# Mutations in a nanobody designed against a CheW-like domain-containing protein

Target, a CheW-like domain-containing protein: MSDNSQALSCVMIPMNGRQLLLPNVSIAEVVDYASTDAGTNTPEWLVGYLNWRGLNLPVISYDAANGATLTIPGDNRGRIVVLNTIGDEHQKVPFMAMVTQGIPSQARLSEEQIRKLDGDTGPADLMQVEVEGDTAWIPNLEYLESLAAEVAH

Starting nanobody, numbered sequentially rather than by an antibody scheme: DVQLVESGGGLVQPGGSLRLSCAASGFTLFVSAMGWFRQAPGKEREFIGAIRIVSGKTYYAVSEKGRFTISRDNSKNTLYLQMNSLRPEDTAVYYCAAALAGSSSFSESFFHYWGQGTLVTVSS

Computed backbone of the complex, before any changes:
């Protein structure tokens, strides 16, 4: 029997009609949502850019990247999460950002609290899981990072 | 937490081959990469190679090109290191390592979990 040493600090990130599950170590920072402009001739999943710590980070819509409608969060409902990139694009794009539809929440979860589901997944998903009775998706960060790399300045 | 258990180390003659295994268990859902490192007596730990879990793409240190092969059994959460044409200079403790989704490189500092190591001795 293990105690908290078998648990991992995780973040649940609200999106449009669903939530994402990520380990806390993926999150570099959560900042307030601010309106931003993607410019002209840009992909539908690019919300815009965030000036963060002297870097100009692409802000991605997970929902649009996954084939859903781009949704801009309402006043005080959304955030921007800055993520550490983990894939081949890291040298070009060491960080990226995603818009959220609500305030991310933390949870310490053990493996027994998470069950893989056989639900539908889009291109930005690795798998669907059940977490304490709620549904969540584990995102395909390498795919999202590849999109960010396409639009990085 | 992720637990990593290496096996397959031992004594082998120069020119021989050896296959190391690393079984991963525990909270493996967020493991984004697994890799192999080694540490020879009196030396710093050095990177051998890694595999990204989702893509299956492998990466090797320049010094190890051609002799070592990393592979993974998708059904068993087991990482392998096939070592061929072994030399006395390959004598070292070999470590398996795993990185969570938040890791950004294959440097030693970015791997979150480590096995206890398995000793490989190459001697006649």
């Amino acid at each position: 029997m293990s105690d908290n040493s078998q648990a991992l600090s995780c973040v649940m990130i609200p999106m449009n009609g669903r939530q994402l599950l990520l380990p806390n170590v993926s999150i570099a920072e959560v900042v307030d949502y601010a309106s931003t402009d993607a410019g002209t001739n840009t992909p539908e999943w690019l919300v815009g850019y965030l000036n963060w710590r002297g870097l100009n980070l692409p802000v991605i819509s997970y929902d649009a990247a996954n084939g859903a409608t781009l949704t801009i969060p309402g006043d005080n409902r959304g955030r921007i999460v800055v993520l550490n990139t983990i894939g081949d694009e890291h040298q070009k794009v060491p960080f990226m950002a995603m818009v959220t539809q609500g305030i991310p929440s933390q949870a310490r979860l053990s493996e027994e609290q998470i069950r893989k589901l056989d639900g539908d997944t889009g291109p930005a998903d690795l798998m669907q899981v059940e977490v304490e009775g709620d549904t969540a998706w584990i995102p395909n960060l390498e795919y999202l990072e590849s999109l960010a790399a396409e639009v990085a300045h | 937490d992720v637990q990593l258990v290496e096996s397959g180390g031992g004594l082998v003659q120069p020119g021989g081959s050896l296959r190391l295994s690393c079984a991963a268990s525990g909270f493996t859902l967020f493991v984004s990469a697994m890799g192999w490192f080694r540490q020879a007596p009196g030396k710093e730990r050095e990177f051998i190679g890694a595999i990204r879990i989702v893509s299956g793409k492998t990466y090797y240190a320049v010094s190890e090109k051609g002799r070592f092969t990393i592979s993974r059994d998708n059904s068993k959460n087991t990482l392998y290191l096939q070592m061929n044409s072994l030399r006395p200079e390959d004598t070292a403790v070999y470590y398996c390592a795993a990185a969570l989704a938040g890791s950004s490189s294959f440097s030693e500092s970015f791997f979150h979990y480590w096995g206890q190591g398995t000793l490989v001795t190459v001697s006649s």

All structures and changes in binding described here are predicted, not measured.

## R52S + G102E

Predicted binding with R52S + G102E worsens relative to the starting design, the first reference. In the binder's CDR2, R52 forms a salt bridge with target D88 and hydrogen bonds to the backbone of target I86 and G87. In CDR3, the backbone of G102 bonds to target S26. The variant cannot be placed reliably, perhaps because it removes a positive charge and adds a negative one near an acidic loop.

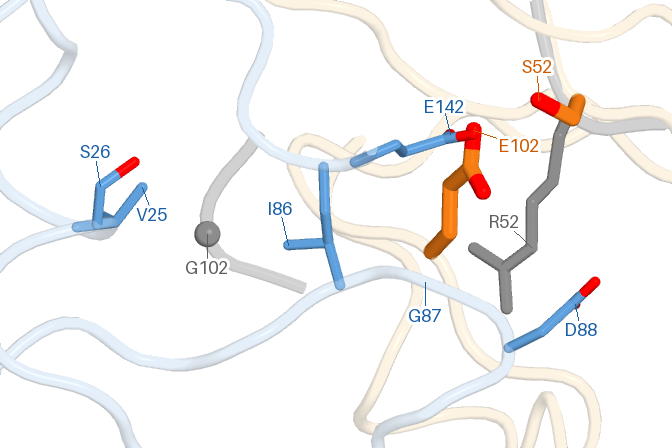
R52S and G102E are overlaid on the reference pose, with old side chains gray, new ones orange and target residues, including S26, I86 and D88, blue. Here and below, any dashes link polar atoms that lie close in one sampled model; the description keeps to bonds found in a majority of the models.

## F30L + A101S

If F30L + A101S is applied to the binder, binding is expected to go down. F30 in CDR1 lies against target L8, L21, L22, P23 and I138, and A101 in CDR3 touches target P23. Leucine may fill this hydrophobic patch less fully, but the variant has no dependable pose to confirm it.

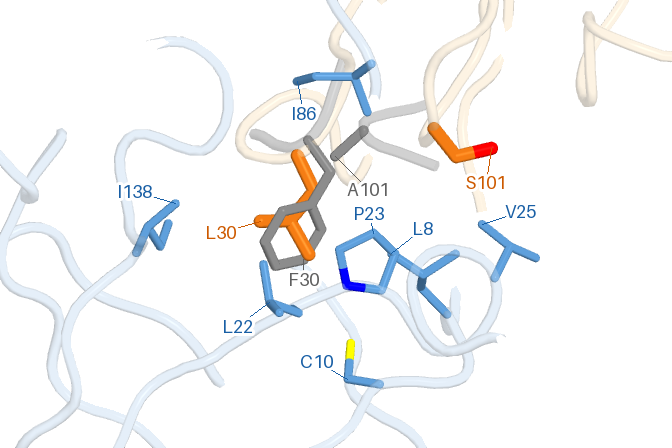
F30L and A101S are shown with target L8, L22, P23, V25 and I138.

## F27L + S32L + S104G

Variant F27L + S32L + S104G shows a predicted gain in affinity and becomes the reference. In CDR1, L27 keeps target L8, E111 and I114 but releases S110, while L32 packs against target I86, which serine only grazed. In CDR3, G104 gives up most of the contact with target H90. Better burial of I86 is a plausible cause, although no mutation is tested alone.

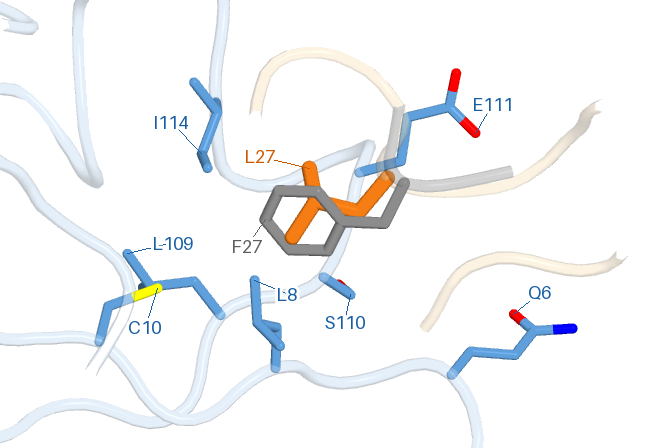
F27L is shown with target L8, S110, E111 and I114.

## G26N + G102Y + S105Y

G26N + G102Y + S105Y yields a binder predicted to be much looser. In the reference, G26 of CDR1 skims target E111, while G102 and S105 of CDR3 skim target T85, I86, H90 and Q91. No reliable complex emerges for the variant. Light contact need not mean spare room, and the two glycines may allow backbone shapes that other residues resist.

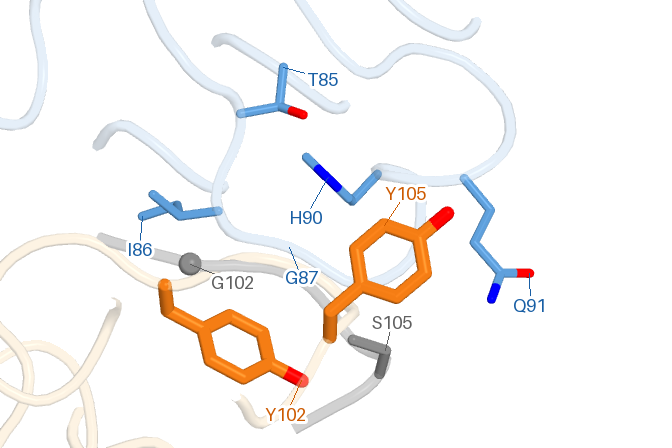
G102Y and S105Y are shown with target T85, I86, H90 and Q91.

## L29F + A33V

Predicted binding with L29F + A33V improves, and both CDR1 mutations are carried forward. F29 retains leucine's contacts with target I114 and I138 and also reaches M127. V33 meets target I86, whereas alanine had no steady partner, and binder F110 joins it there. Both mutations appear to extend the cover of hydrophobic target surface.

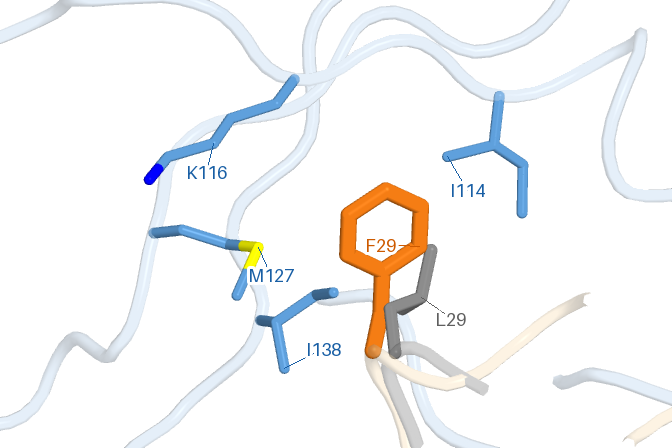
L29F is shown with target I114, M127 and I138.

## L27I + A101V + Y113T

With L27I + A101V + Y113T applied, binding is expected to fall. I27 keeps the same partners as leucine. In CDR3, V101 holds target V25 but loses S26, and T113 drops a faint contact with target L8. Binder V33 and F110 also leave target I86, and binder R52 loses a salt bridge to target E142, suggesting that the changes shift neighbouring loops.

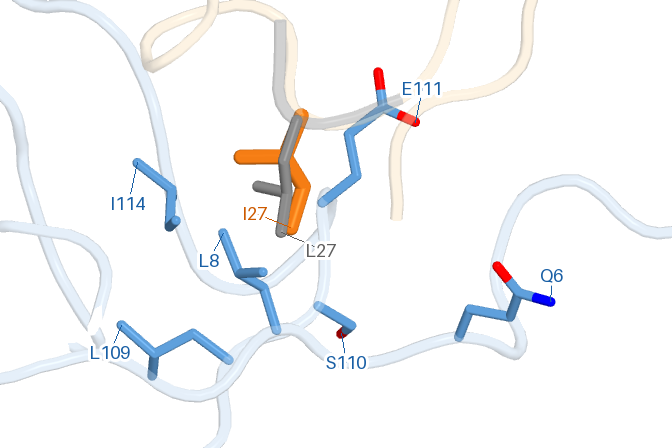
L27I is shown with target L8, S110, E111 and I114.

## Y59K + G102Q

Variant Y59K + G102Q shows a large loss in computed affinity. Y59 in CDR2 hydrogen bonds to target D88, but lysine finds no steady partner despite its complementary charge. Binder Q102 only brushes target T85 and I86. Binder V33 and F110 lose I86, and the backbone of binder G104 loses a hydrogen bond to target H90.

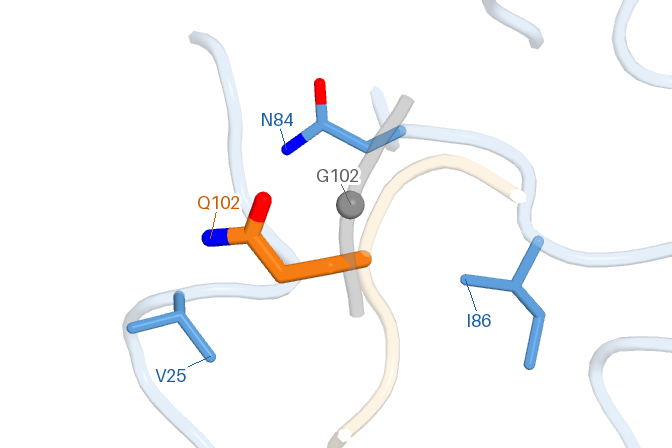
G102Q is shown with target V25, N84 and I86.

## S55D + F110Y

S55D + F110Y yields a far looser binder in the prediction. D55 in CDR2 puts a negative charge beside target E142, and Y110 in CDR3 no longer rests on target I86. Binder V33 also loses I86, and binder R52 loses part of its hold on target I86 and G87. Charge repulsion and a hydroxyl ill suited to a nonpolar contact could both contribute.

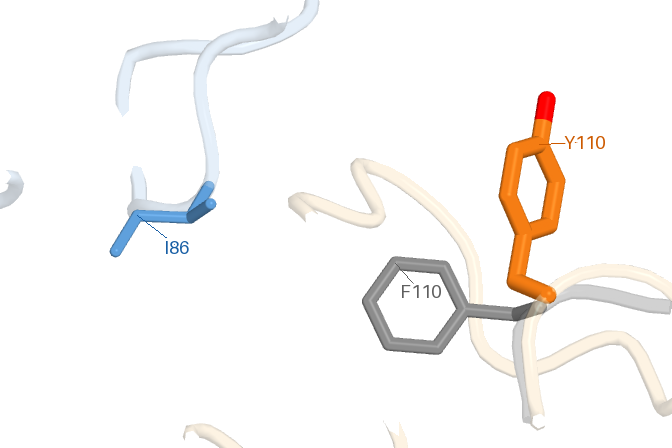
F110Y is shown with target I86.

## L32D + S55T + Y59R

Modelled binding with L32D + S55T + Y59R worsens sharply, and no trustworthy pose is found. Binder L32, which covers target I86, becomes a carboxylate that is probably costly to bury. Y59R removes the tyrosine that bonds to target D88, while S55T alters a marginal contact with target E142.

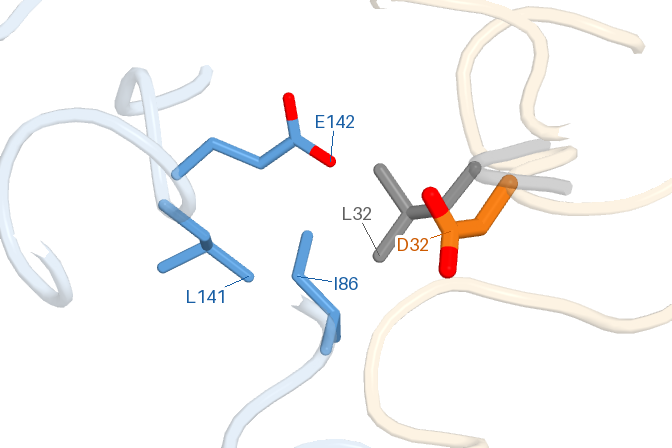
L32D is shown with target I86, L141 and E142.

## R52Y + A99G + G102P

If R52Y + A99G + G102P is applied, binding is predicted to drop steeply. Tyrosine cannot replace the salt bridges from binder R52 to target D88 and E142. A99 and G102 both lie lightly against target I86, and glycine and proline at these positions may reshape CDR3. The variant's placement is too uncertain to check this.

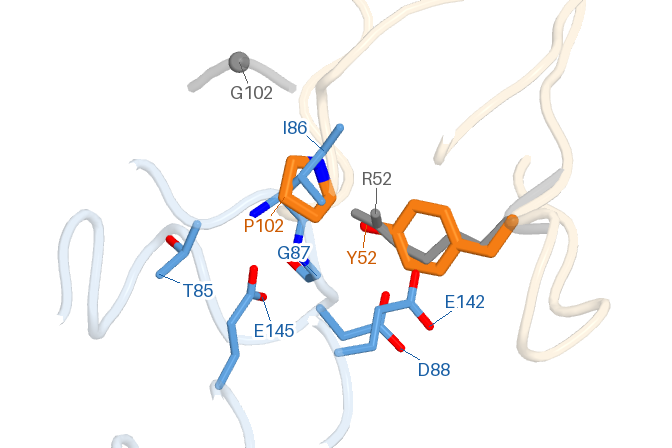
R52Y and G102P are overlaid on the reference pose near target T85, I86, D88 and E142.

## R52Y + A99I + G104Y

Variant R52Y + A99I + G104Y shows a predicted loss in affinity. Binder Y52 touches target I86 and E142 and bonds to the G87 backbone, but both salt bridges are gone. Binder Y104 trades a backbone hydrogen bond with target H90 for one with Q91 and reaches P94 and F95. Binder I99 has no steady partner, and binder F110 leaves target I86. The new contacts apparently do not repay those lost.

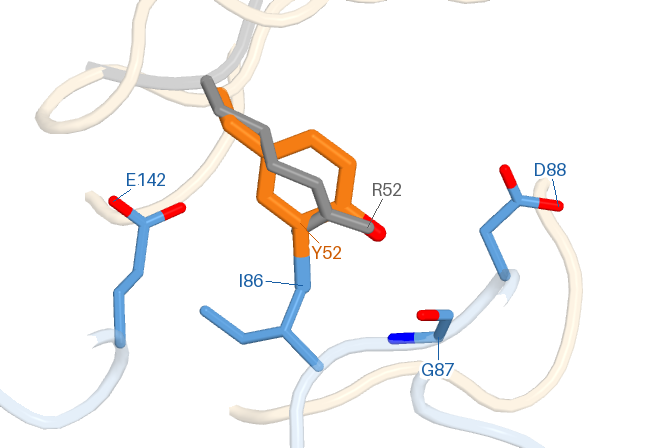
R52Y is shown with target I86, G87, D88 and E142.

## L27F + L32S + R52G

L27F + L32S + R52G yields a binder expected to be much weaker. The two CDR1 positions return to their starting residues and keep their target partners. Binder G52, however, loses all of arginine's bonds to target I86, G87, D88 and E142. This is the most visible damage, though the reversions may share in the result.

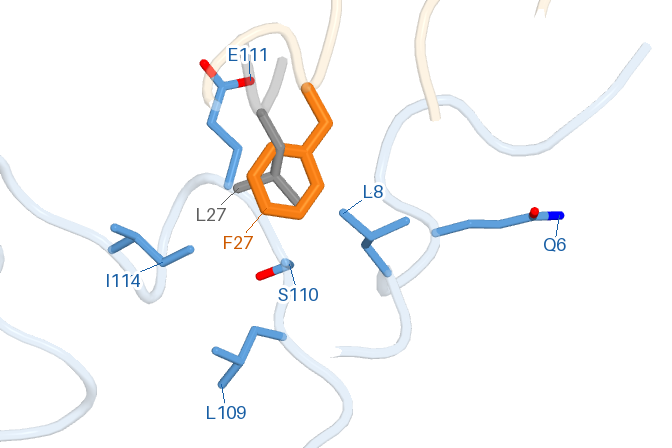
L27F is shown with target L8, S110, E111 and I114.

## R52D + G104V + H112F

Predicted binding with R52D + G104V + H112F worsens greatly, leaving no credible pose. Binder D52 would face target D88 and E142, so repulsion is likely. In CDR3, V104 may disturb the backbone bond to target H90, while H112F changes a residue that only grazes target V25.

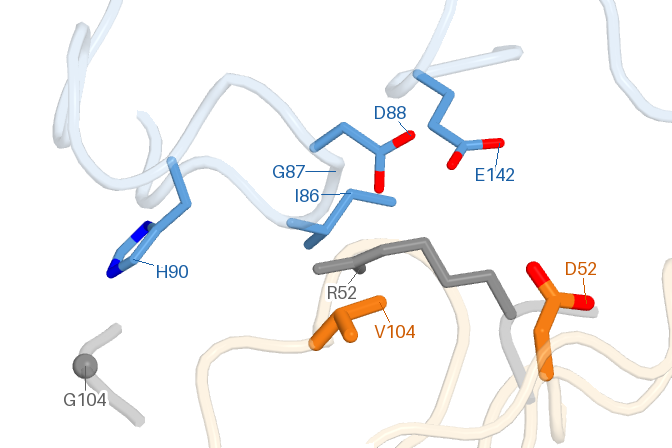
R52D and G104V are shown with target D88, H90 and E142.

## F29P + L100R

With F29P + L100R applied, binding is expected to fall far. Proline removes the binder ring that covers target I114, M127 and I138 and constrains CDR1. In CDR3, arginine brings a charge to where L100 meets target L8, P23 and V25. The model settles on no clear complex, consistent with damage to two hydrophobic contacts.

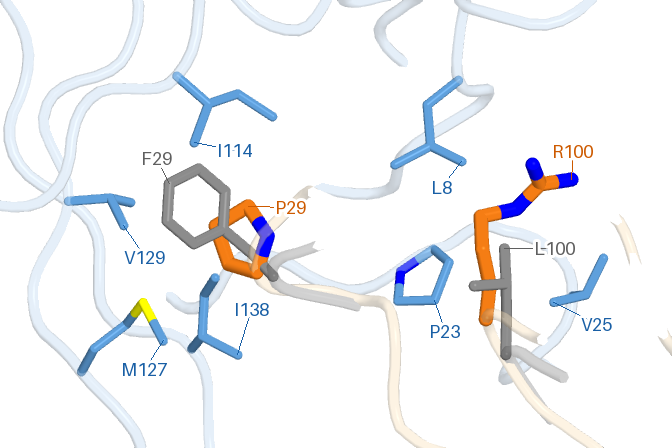
F29P and L100R are shown with target L8, P23, V25, I114, M127 and I138.

## F30S + R52F + G104L

Variant F30S + R52F + G104L shows a large predicted loss in affinity and cannot be positioned with confidence. Serine is probably too small and polar for the patch around target L22 and I138 that binder F30 occupies. Binder F52 cannot make arginine's polar bonds, and L104 adds bulk to CDR3 beside target H90.

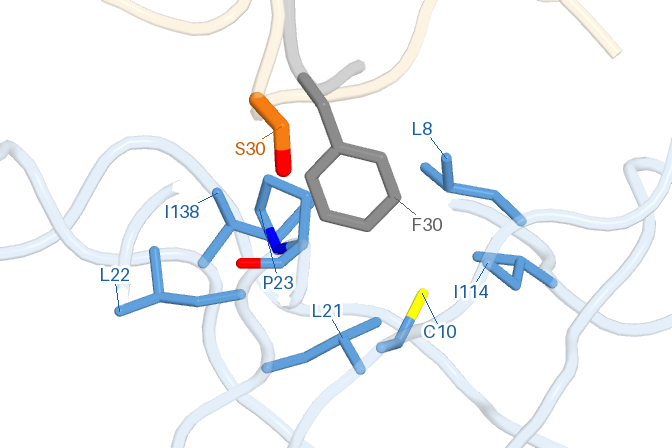
F30S is overlaid on the reference pose among target L8, C10, L21, L22, P23 and I138.

## V31I + R52Q + A101S

V31I + R52Q + A101S yields a binder predicted to be much tighter, which becomes the reference. Binder Q52 gives up arginine's salt bridges and backbone bonds, but stays against target G87 and hydrogen bonds to E142. Binder V54 also engages E142, and binder L32 reaches target L141. Binder S101 keeps alanine's contacts with target V25 and S26 and adds a hydrogen bond to the V25 backbone. I31 in CDR1, like valine, has no steady target partner, so contacts explain no role for it.

The new hydrogen bonds plausibly outweigh those lost, although credit cannot be divided. The presence of A101S here also suggests that F30L was the liability in their earlier pairing.

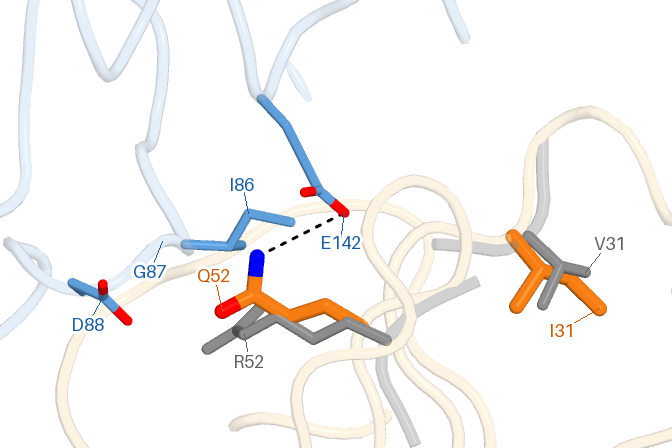
R52Q and V31I are shown with target I86, G87, D88 and E142.

## L27Q + L32R + S55T

Computed binding with L27Q + L32R + S55T worsens markedly. Binder Q27 adds hydrogen bonds to the backbone of target L109 and S110, and binder R32 bonds to the target P139 backbone and forms a salt bridge with E142. However, binder T55 lacks the hydrogen bonds that serine makes to E142, binder Q52 loses E142, and binder V33 loses target I86. Arginine may displace the neutral groups around E142, and both new polar side chains may pay for shedding water.

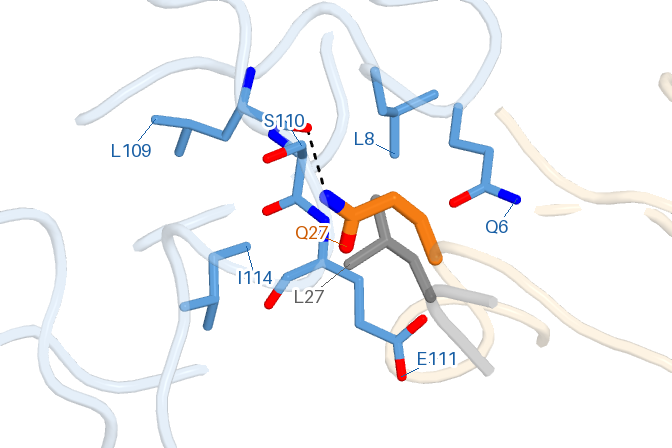
L27Q is shown with target L8, L109, S110 and E111.

## F27L + L29F + V31I + S32L + A33V + R52Q + A101S + S104G

The best design combines these mutations, has a confidently modelled interface and is predicted to bind far better than the start.

Final nanobody: DVQLVESGGGLVQPGGSLRLSCAASGLTFFILVMGWFRQAPGKEREFIGAIQIVSGKTYYAVSEKGRFTISRDNSKNTLYLQMNSLRPEDTAVYYCAAALSGSGSFSESFFHYWGQGTLVTVSS

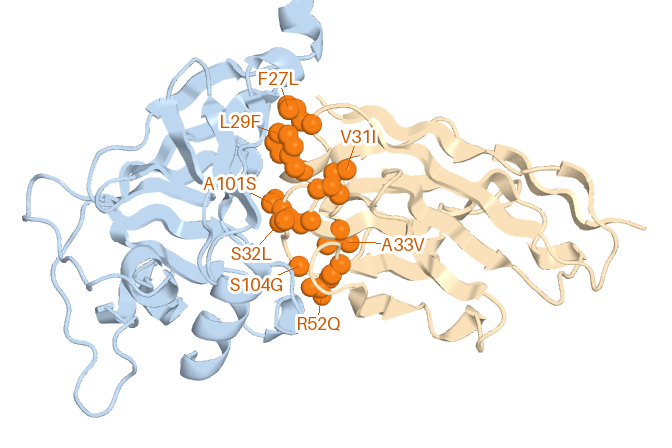
The final complex is shown with the target pale blue, the binder pale orange and side chains that differ from the start as orange spheres.

The predictions favor a hydrophobic core built mainly from CDR1. Aromatic F29 and F30 of the binder cover the target surface formed by L8, C10, L21 to P23, I114, M127 and I138, flanked by binder L27 and L100. Target I86 is a second focus, suited to nonpolar binder L32, V33 and F110.

Around this core, the predictions favor mostly neutral hydrogen bonding groups. Binder Q52, S55 and the V54 backbone serve target E142, binder S101 serves the target V25 backbone, and binder Y59 serves target D88 alongside a salt bridge from binder K57.

Because mutations come in groups, the features to avoid are inferred. They include smaller or polar residues at binder positions 29 and 30, charges at 32 and 100, acids at 52 and 55, and aromatic or very small residues at 52. Every variant that replaces binder Y59, G102 or G104 is predicted to bind worse. Extra contacts and complementary charges are not favored when they come at the cost of the packing on target I86 or the hydrogen bonds to target E142.